# Nanobody substitutions against a bacterial cytoplasmic protein

The surface covered by this nanobody (a VHH) consisted of a target loop bearing aspartates, a leucine and a tryptophan, together with the neighboring strands and a second loop nearby. The target was a bacterial cytoplasmic protein, possibly just one domain of it. All structures and changes in binding described here came from computation, and none was measured.

Target sequence: MVIGACKIVLRIPDSQSLKSKRYIVRKIKDRVRHRFNVSISEVDDQDLWQVTSIGFATVSNDRKIVQSTLDQVVNMVEDMGVGELLDYTIEIL

Starting nanobody: QVQLQESGGGLVQAGGSLRLSCAASGRTDGIKEMAWFRQTPGKEREFVAAIIYSYDLTLYADSVKGRLTISRGNAKNTVSLQMNVLKPDDTAVYYCAAIVGVRGGYAEYWGQGTQVTVSS

The two are predicted to dock like this:
């Protein structure tokens, strides 16, 4: 059993409130869940006006499939254009 | 438990400069972010700049990039906003704000605001 986890840190450039940031975060989570079999949540920075940290995880029997799924989610989030990717980290367990 | 005091506002001619300062006092150990917002009458408050301590990161609204600079002040728990090449559109009340970690969550604190007026 191979488990992959990723945390991304996004800058949300036009967010003027925590409420508008939460809406953008919800959009990201819904779009990712629709296309990918991952568990996804805002895992930190709920209390920052312009930054969010989003974590997601997936499981498979093949390390290459896990890595590919995580990479594709990062690419999708960047392609959505709702924020600037500041950092991300991947762990394969 | 946190009090914010702005200073440095005033009247300035277009093209001029001002330096705003904000000092945080009280229970300041849990400050996660300090930011400047501004508001003109009849409009919603808008983000200007922030320092995010956990990422050691400064952020700016697109409308102010290259003209305004947020930095830590010389005194502990002080931030400043250097405002250069000011335009009449920069006229607003500027608010210092902080997000502070508290037991069970976080709280927002706001200063009383300082008026900046840019004449043409």
């Amino acid at each position: 059993m191979v488990i992959g986890a990723c945390k991304i840190v996004l800058r949300i450039p036009d967010s003027q409130s925590l409420k508008s940031k939460r809406y953008i975060v919800r959009k990201i989570k819904d779009r990712v869940r629709h296309r990918f079999n991952v568990s996804i949540s805002e895992v930190d920075d709920q209390d920052l006006w312009q930054v969010t940290s989003i974590g997601f995880a997936t499981v498979s029997n093949d390390r290459k499939i896990v890595q590919s799924t995580l990479d594709q989610v990062v690419n999708m989030v960047e392609d959505m254009g709702v924020g600037e990717l500041l950092d991300y980290t991947i762990e394969i367990l | 438990q946190v009090q914010l005091q702005e200073s440095g506002g005033g009247l300035v001619q277009a093209g001029g400069s001002l330096r705003l300062s904000c000092a945080a006092s009280g229970r300041t150990d849990g400050i996660k972010e300090m930011a400047w917002f501004r508001q003109t009458p009849g409009k919603e408050r808008e983000f200007v700049a922030a320092i995010i301590y956990s990422y050691d990161l400064t952020l700016y609204a697109d409308s102010v990039k290259g003209r305004l600079t947020i930095s830590r002040g010389n005194a502990k728990n002080t931030v400043s906003l250097q405002m250069n090449v000011l335009k009449p559109d920069d006229t607003a009340v500027y608010y210092c704000a902080a997000i502070v970690g508290v037991r069970g969550g976080y709280a927002e604190y706001w200063g009383q605001g300082t008026q900046v007026t840019v004449s043409s």

Residues are numbered sequentially along each chain, so the nanobody positions do not follow a standard antibody scheme. In the starting model, side chains from CDR1, CDR3 and the framework surrounded the target's Trp49. CDR2 lay against the target's Leu48 and the adjacent strands, while framework backbone atoms hydrogen-bonded to its Arg11 and Gln16.

Each mutant carried one substitution in the nanobody and was compared with the reference, meaning the best design up to that point.

## CDR3 and CDR2 along the tryptophan loop

Glu108Asp, in CDR3, was predicted to bind more weakly than the starting design. Glu108 had packed against the target's Trp49, whereas the mutant could not be placed on the target with confidence. Aspartate keeps the negative charge but is one methylene shorter, so reach may have mattered, although there was no reliable model in which to check this.

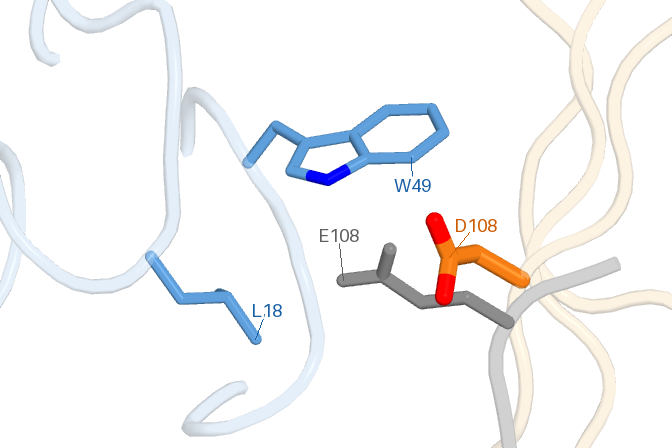
Glu108Asp near the target's Leu18 and Trp49, with the old side chain in gray, the new one in orange and target residues in blue. The close-ups each come from a single predicted structure, whose polar contacts are dashed; some don't hold up in repeat predictions, and the text doesn't count them.

Ala97Met, at the base of CDR3, also weakened predicted binding. The alanine's methyl group had rested against the target's Trp49, and with methionine no dependable arrangement of the complex emerged. Methionine often pairs well with aromatic rings, but it needs room, which this spot probably lacked.

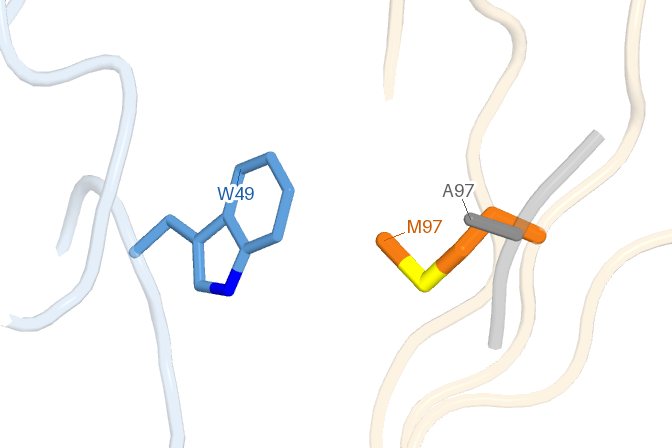
Ala97Met beside the target's Trp49.

With Tyr55Phe in CDR2, the nanobody was again predicted to bind more weakly. Tyr55 had packed against the target's Val9, Asp45, Leu48 and Val51 and hydrogen-bonded to its Asp45 and Ser53. The mutant's binding mode was uncertain. Since phenylalanine lacks only the hydroxyl, the likely lesson was that this partly polar patch needed a hydrogen-bonding partner. The starting design remained the reference.

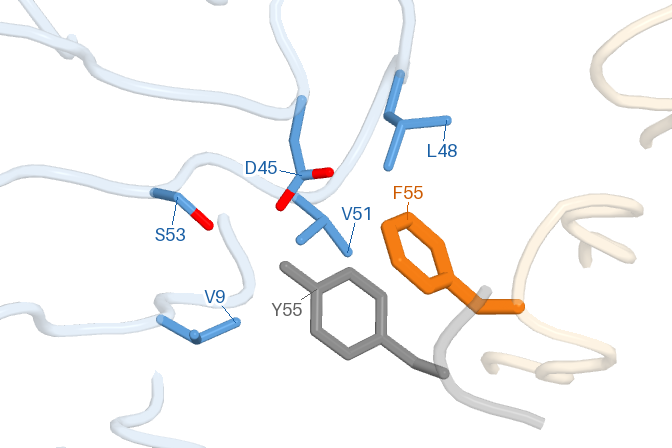
Tyr55Phe among the target's Val9, Asp45, Leu48, Val51 and Ser53.

## In and around the CDR loops

Met34Glu, in CDR1, was predicted to bind more tightly and became the reference. Neither methionine nor glutamate made a persistent contact with the target, so the contacts did not explain the gain. This position usually points into the core of a VHH, and an indirect effect on CDR1 was possible. A buried charge can also destabilize a fold, which would be worth checking experimentally.

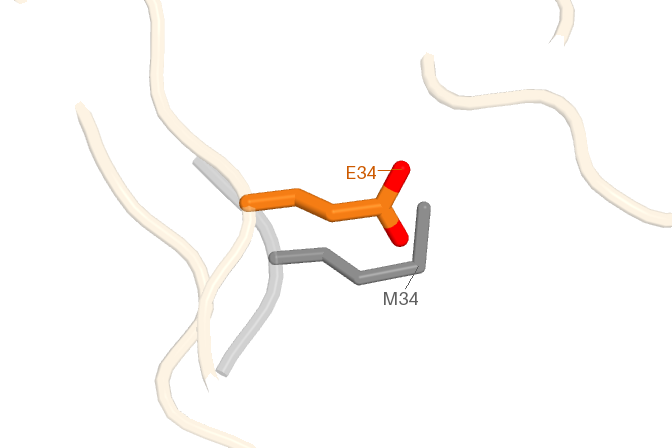
Met34Glu, with no target residue close enough to be drawn.

Adding Ile52Val in CDR2 tightened predicted binding further. Isoleucine had packed against the target's Leu48 and Val51, while valine, one carbon smaller, kept only Leu48. Elsewhere, the nanobody's Glu33 gained contact with Leu48, its Ile99 lost contact with that residue, and its Glu108 gave up a hydrogen bond to Trp49 present in the reference. The smaller side chain may have let the target loop settle differently between the CDRs. The substitution was carried forward alongside Met34Glu.

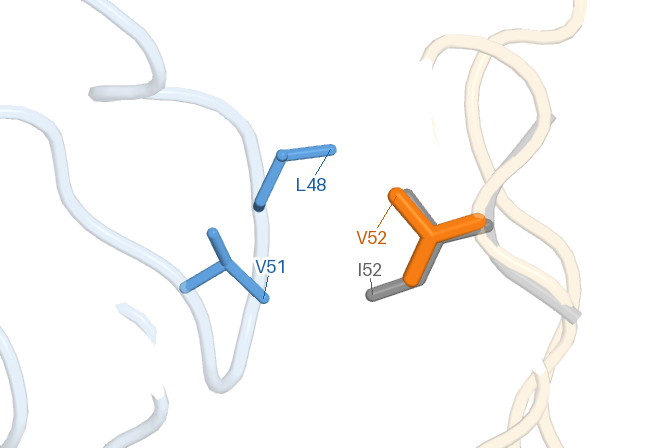
Ile52Val next to the target's Leu48 and Val51.

Weaker binding was predicted for Glu33Leu in CDR1. Glu33 had packed against the target's Leu48 and Trp49 and hydrogen-bonded to the Trp49 backbone. The mutant docked differently, with Leu33 touching the target's Ile3 and Leu93 instead. A leucine side chain can pack but cannot hydrogen-bond, so the glutamate's link to the backbone had probably helped hold the loop in register.

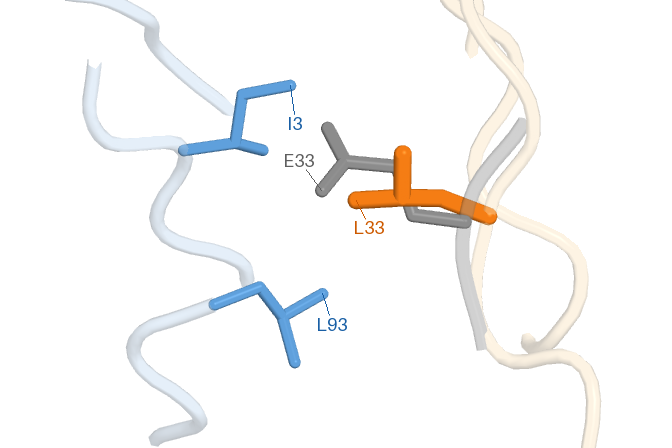
Glu33Leu with the target's Ile3 and Leu93, the old nanobody laid onto the new pose.

Tyr106Leu, in CDR3, was predicted to bind much more weakly. In the reference, the tyrosine lay against the target's Leu18 and Asp47 and formed a hydrogen bond with its Arg22. The leucine version yielded no trustworthy pose. The substitution removed the flat ring and the hydroxyl together, so their contributions could not be separated, but an aliphatic side chain seemed a poor match for this partly charged surface.

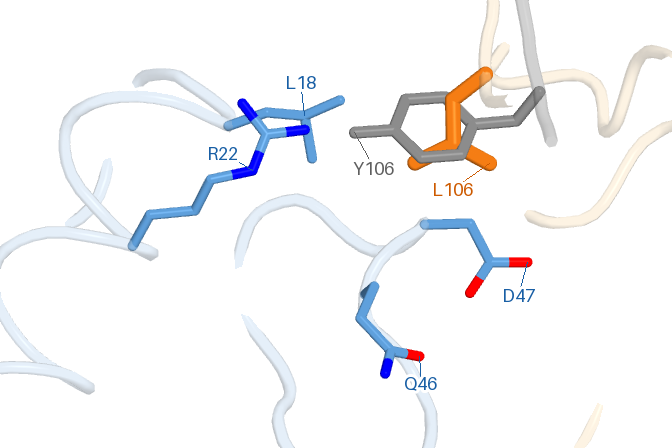
Tyr106Leu near the target's Leu18, Arg22, Gln46 and Asp47.

## The tryptophan pocket and its surroundings

For Ala35Gly, at the end of CDR1, the prediction was tighter binding. Alanine had packed against the target's Trp49, whereas glycine only grazed it. The tryptophan now met the nanobody's Ala50 and regained its hydrogen bond with Glu108, and the nanobody's Phe47 packed against the target's Gln16. In exchange, Tyr106 lost its hydrogen bond to Arg22, and Glu108 no longer packed against Leu18 or Trp49.

Removing the methyl group plausibly gave the bulky indole ring room to sit better in its pocket. This mutant, carrying Met34Glu, Ala35Gly and Ile52Val, became the reference.

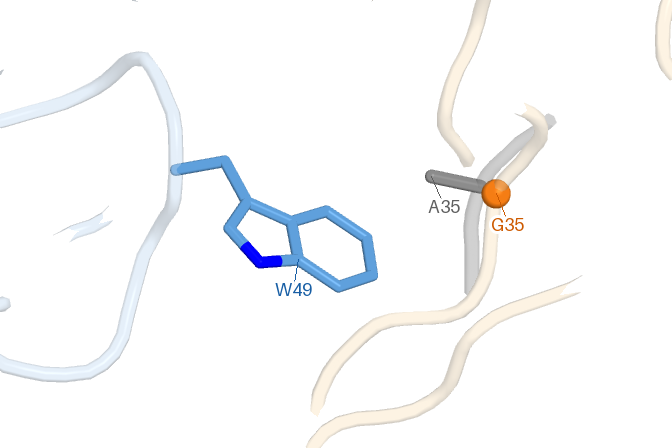
Ala35Gly beside the target's Trp49.

Leu57Ile, in CDR2, left predicted binding essentially unchanged. Both side chains only brushed the target's Leu86. Exchanging one hydrophobic isomer for another at the fringe of the interface apparently mattered little, and the reference kept its leucine.

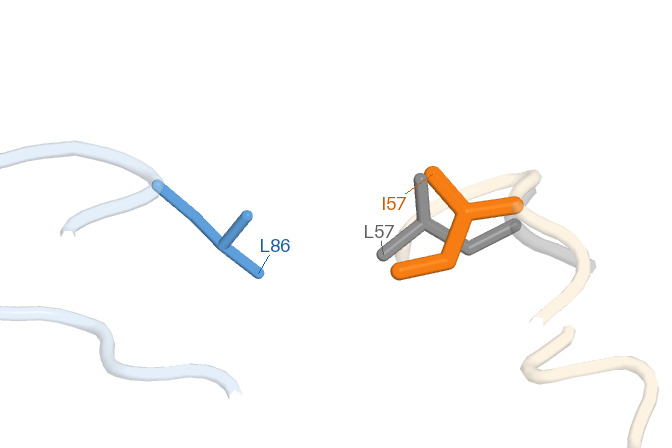
Ala-free view of Leu57Ile near the target's Leu86.

Ala97Met, now made in the reference containing Gly35, was predicted to bind far more weakly. Ala97 had still been in contact with the target's Trp49, and methionine once more left the complex without a reliable pose. Whatever space glycine had opened nearby, it did not seem to accommodate a longer side chain from this part of CDR3.

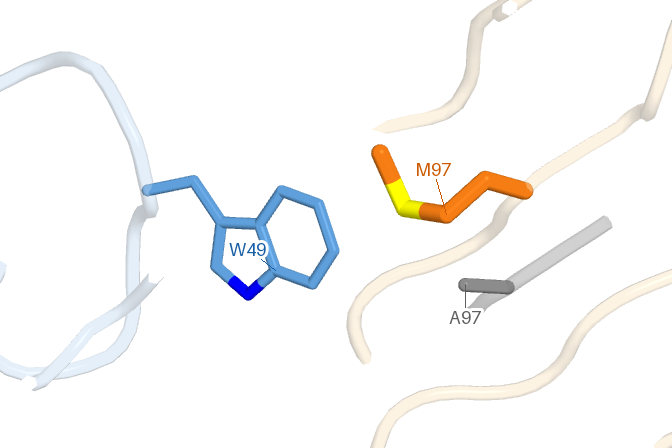
Ala97Met in the Gly35 background, beside the target's Trp49.

A large drop in predicted binding followed Leu59Glu, at the end of CDR2. Leucine had packed against the target's Arg11. Glutamate might have been expected to form a salt bridge there, but it made no lasting contact with the target at all. The nanobody's Phe47 lost both its backbone hydrogen bond and its packing with the target's Gln16, which instead met the framework residues Phe37 and Glu44. The nanobody's Tyr55 also came away from the target's Val9.

An arginine has a sizable nonpolar stem, and the fit of leucine against it may have been worth more than an opposite charge.

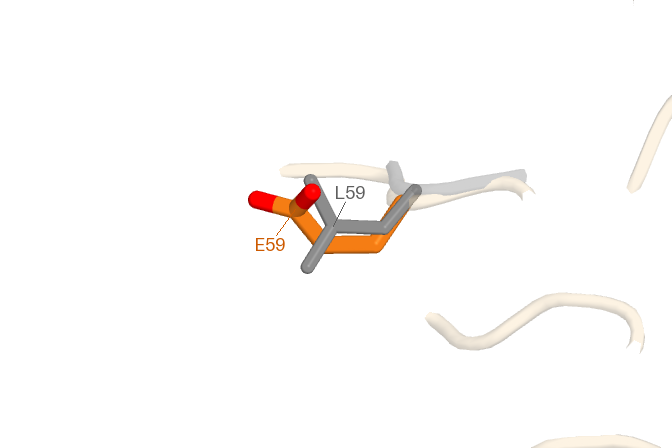
Leu59Glu, with the old nanobody laid onto the new pose and no target residue close enough to be drawn.

Ala98Asp, near the base of CDR3, was likewise predicted to bind much more weakly. Alanine and aspartate each made only marginal contact with the target's Trp49, so the effect was probably indirect. The nanobody's Phe47 again lost its hold on the target's Gln16, and Glu33 lost contact with Leu48. New packing of the nanobody's Phe37 on Gln16, Leu59 on Gln50 and Ile99 on Leu48 did not compensate. A charge at the foot of CDR3 may have disturbed the way that loop sat.

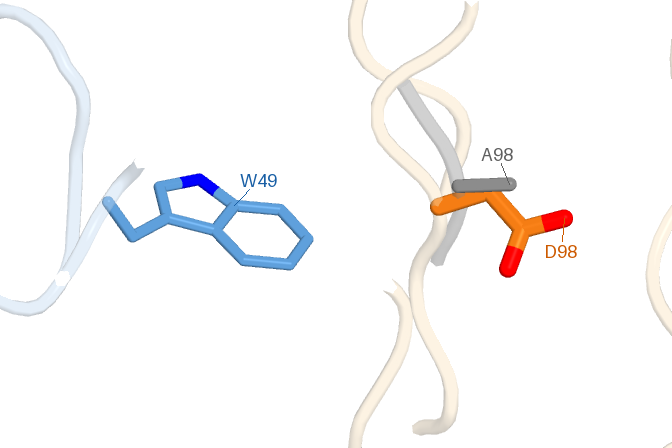
Ala98Asp near the target's Trp49.

## CDR2 against the target's strands

Tyr55Arg was predicted to bind about as tightly as the reference. Arginine kept the packing with the target's Val9 and Asp45 and the hydrogen bond to Ser53, and it formed a salt bridge with Asp45. It lacked the tyrosine's contacts with Leu48 and Val51. In CDR3, the nanobody's Tyr106 recovered its hydrogen bond to the target's Arg22.

The charge pairing may have roughly offset the lost hydrophobic contact. Taken with the phenylalanine mutant, this suggested that position 55 needed a polar tip more than it needed a ring. Tyrosine stayed in the reference.

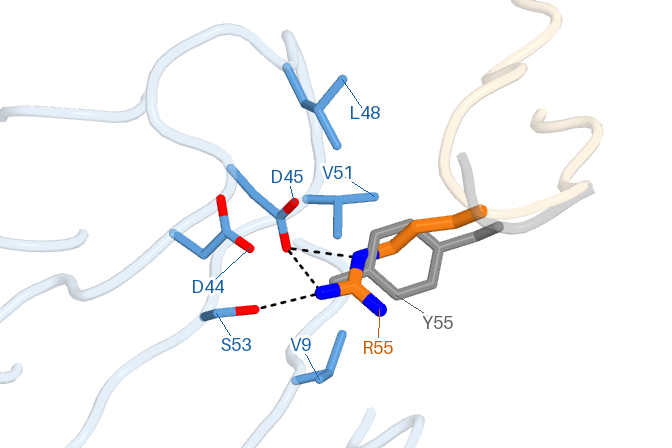
Tyr55Arg among the target's Val9, Asp44, Asp45, Leu48, Val51 and Ser53.

With Leu59Trp, predicted binding became far weaker. Tryptophan retained the leucine's contact with the target's Arg11 and also reached Val51, but the surrounding interface changed just as it had with glutamate. The target's Gln16 left the nanobody's Phe47 for Phe37 and Glu44, and Tyr55 lost contact with the target's Val9. That a charged residue and a bulky aromatic caused the same rearrangement suggested that leucine's size and nonpolar shape together kept this side of the interface aligned.

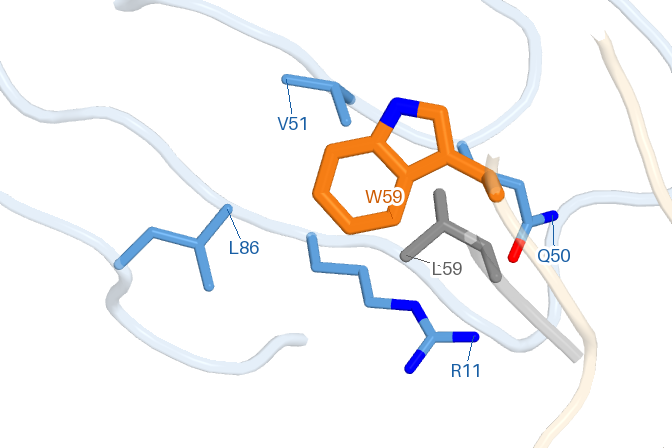
Leu59Trp with the target's Arg11, Gln50, Val51 and Leu86.

## The floor of the tryptophan pocket

Ala97Tyr was predicted to bind much more weakly than the reference. Where alanine had sat against the target's Trp49, tyrosine gave no credible model of the complex. Aromatic stacking would have required space for another ring, and together with the methionine mutants, the result pointed to a tight size limit at this position.

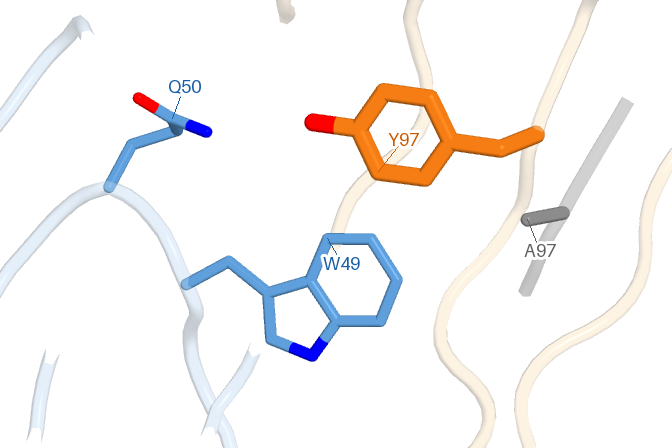
Ala97Tyr near the target's Trp49 and Gln50.

Gly35Val sharply weakened predicted binding. Valine packed against the target's Trp49, which glycine had hardly touched, but the tryptophan lost contact with the nanobody's Ala50. The target's Gln16 parted from Phe47 and instead met the nanobody's Phe37 and the backbone of its Arg45, while Glu33 gained a hydrogen bond to the backbone of the target's Gln50. The order at position 35 was therefore glycine, then alanine, then valine, consistent with added bulk pushing the indole out of its preferred seat.

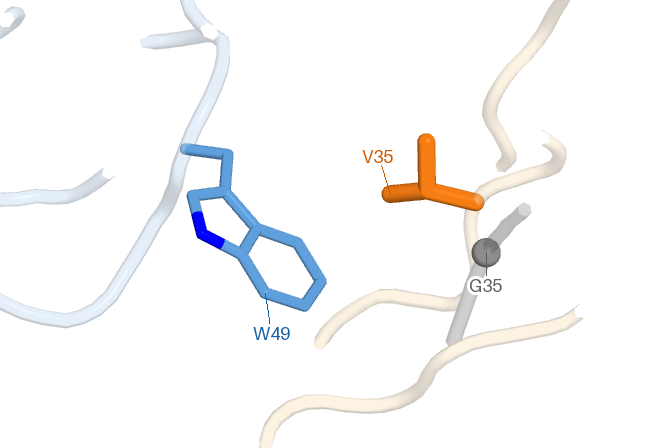
Gly35Val beside the target's Trp49.

## The interface as a whole

The best design carried Met34Glu, Ala35Gly and Ile52Val. It was predicted to bind much more tightly than the starting nanobody, and its interface was modelled with confidence.

Final nanobody: QVQLQESGGGLVQAGGSLRLSCAASGRTDGIKEEGWFRQTPGKEREFVAAIVYSYDLTLYADSVKGRLTISRGNAKNTVSLQMNVLKPDDTAVYYCAAIVGVRGGYAEYWGQGTQVTVSS

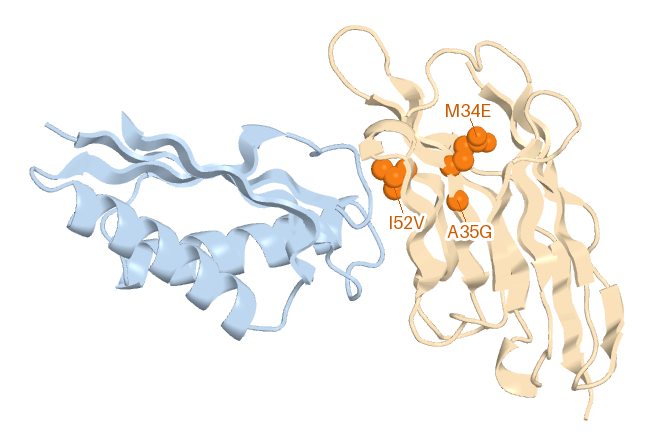
The whole final complex, with the target in pale blue, the nanobody in pale orange and the side chains that differ from the start as orange spheres.

Above all, the predictions favored a binder that left room for the target's Trp49. The nanobody's Glu33, Phe37, Ala50, Ala97 and Ile99 enclosed that residue, with glycine preferred at position 35 and alanine at 97. Around the pocket, they favored glutamate at 33 for its hydrogen bond to the target backbone, glutamate over aspartate at 108, valine at 52 against the target's Leu48, and tyrosine over leucine at 106 beside its Asp47. Glutamate at 34 was also favored, for no reason visible in the contacts.

On the strand side, the target's Asp45 and Ser53 suited a long hydrogen-bond donor at position 55, either tyrosine or arginine, and its Arg11 suited leucine at 59. The backbone hydrogen bond from the nanobody's Phe47 to the target's Gln16 appeared worth preserving, since it vanished in several mutants with much weaker predicted binding. The changes the predictions argued against were added bulk at 35, 59 or 97, a negative charge at 59 or 98, and purely nonpolar side chains at 33 or 55.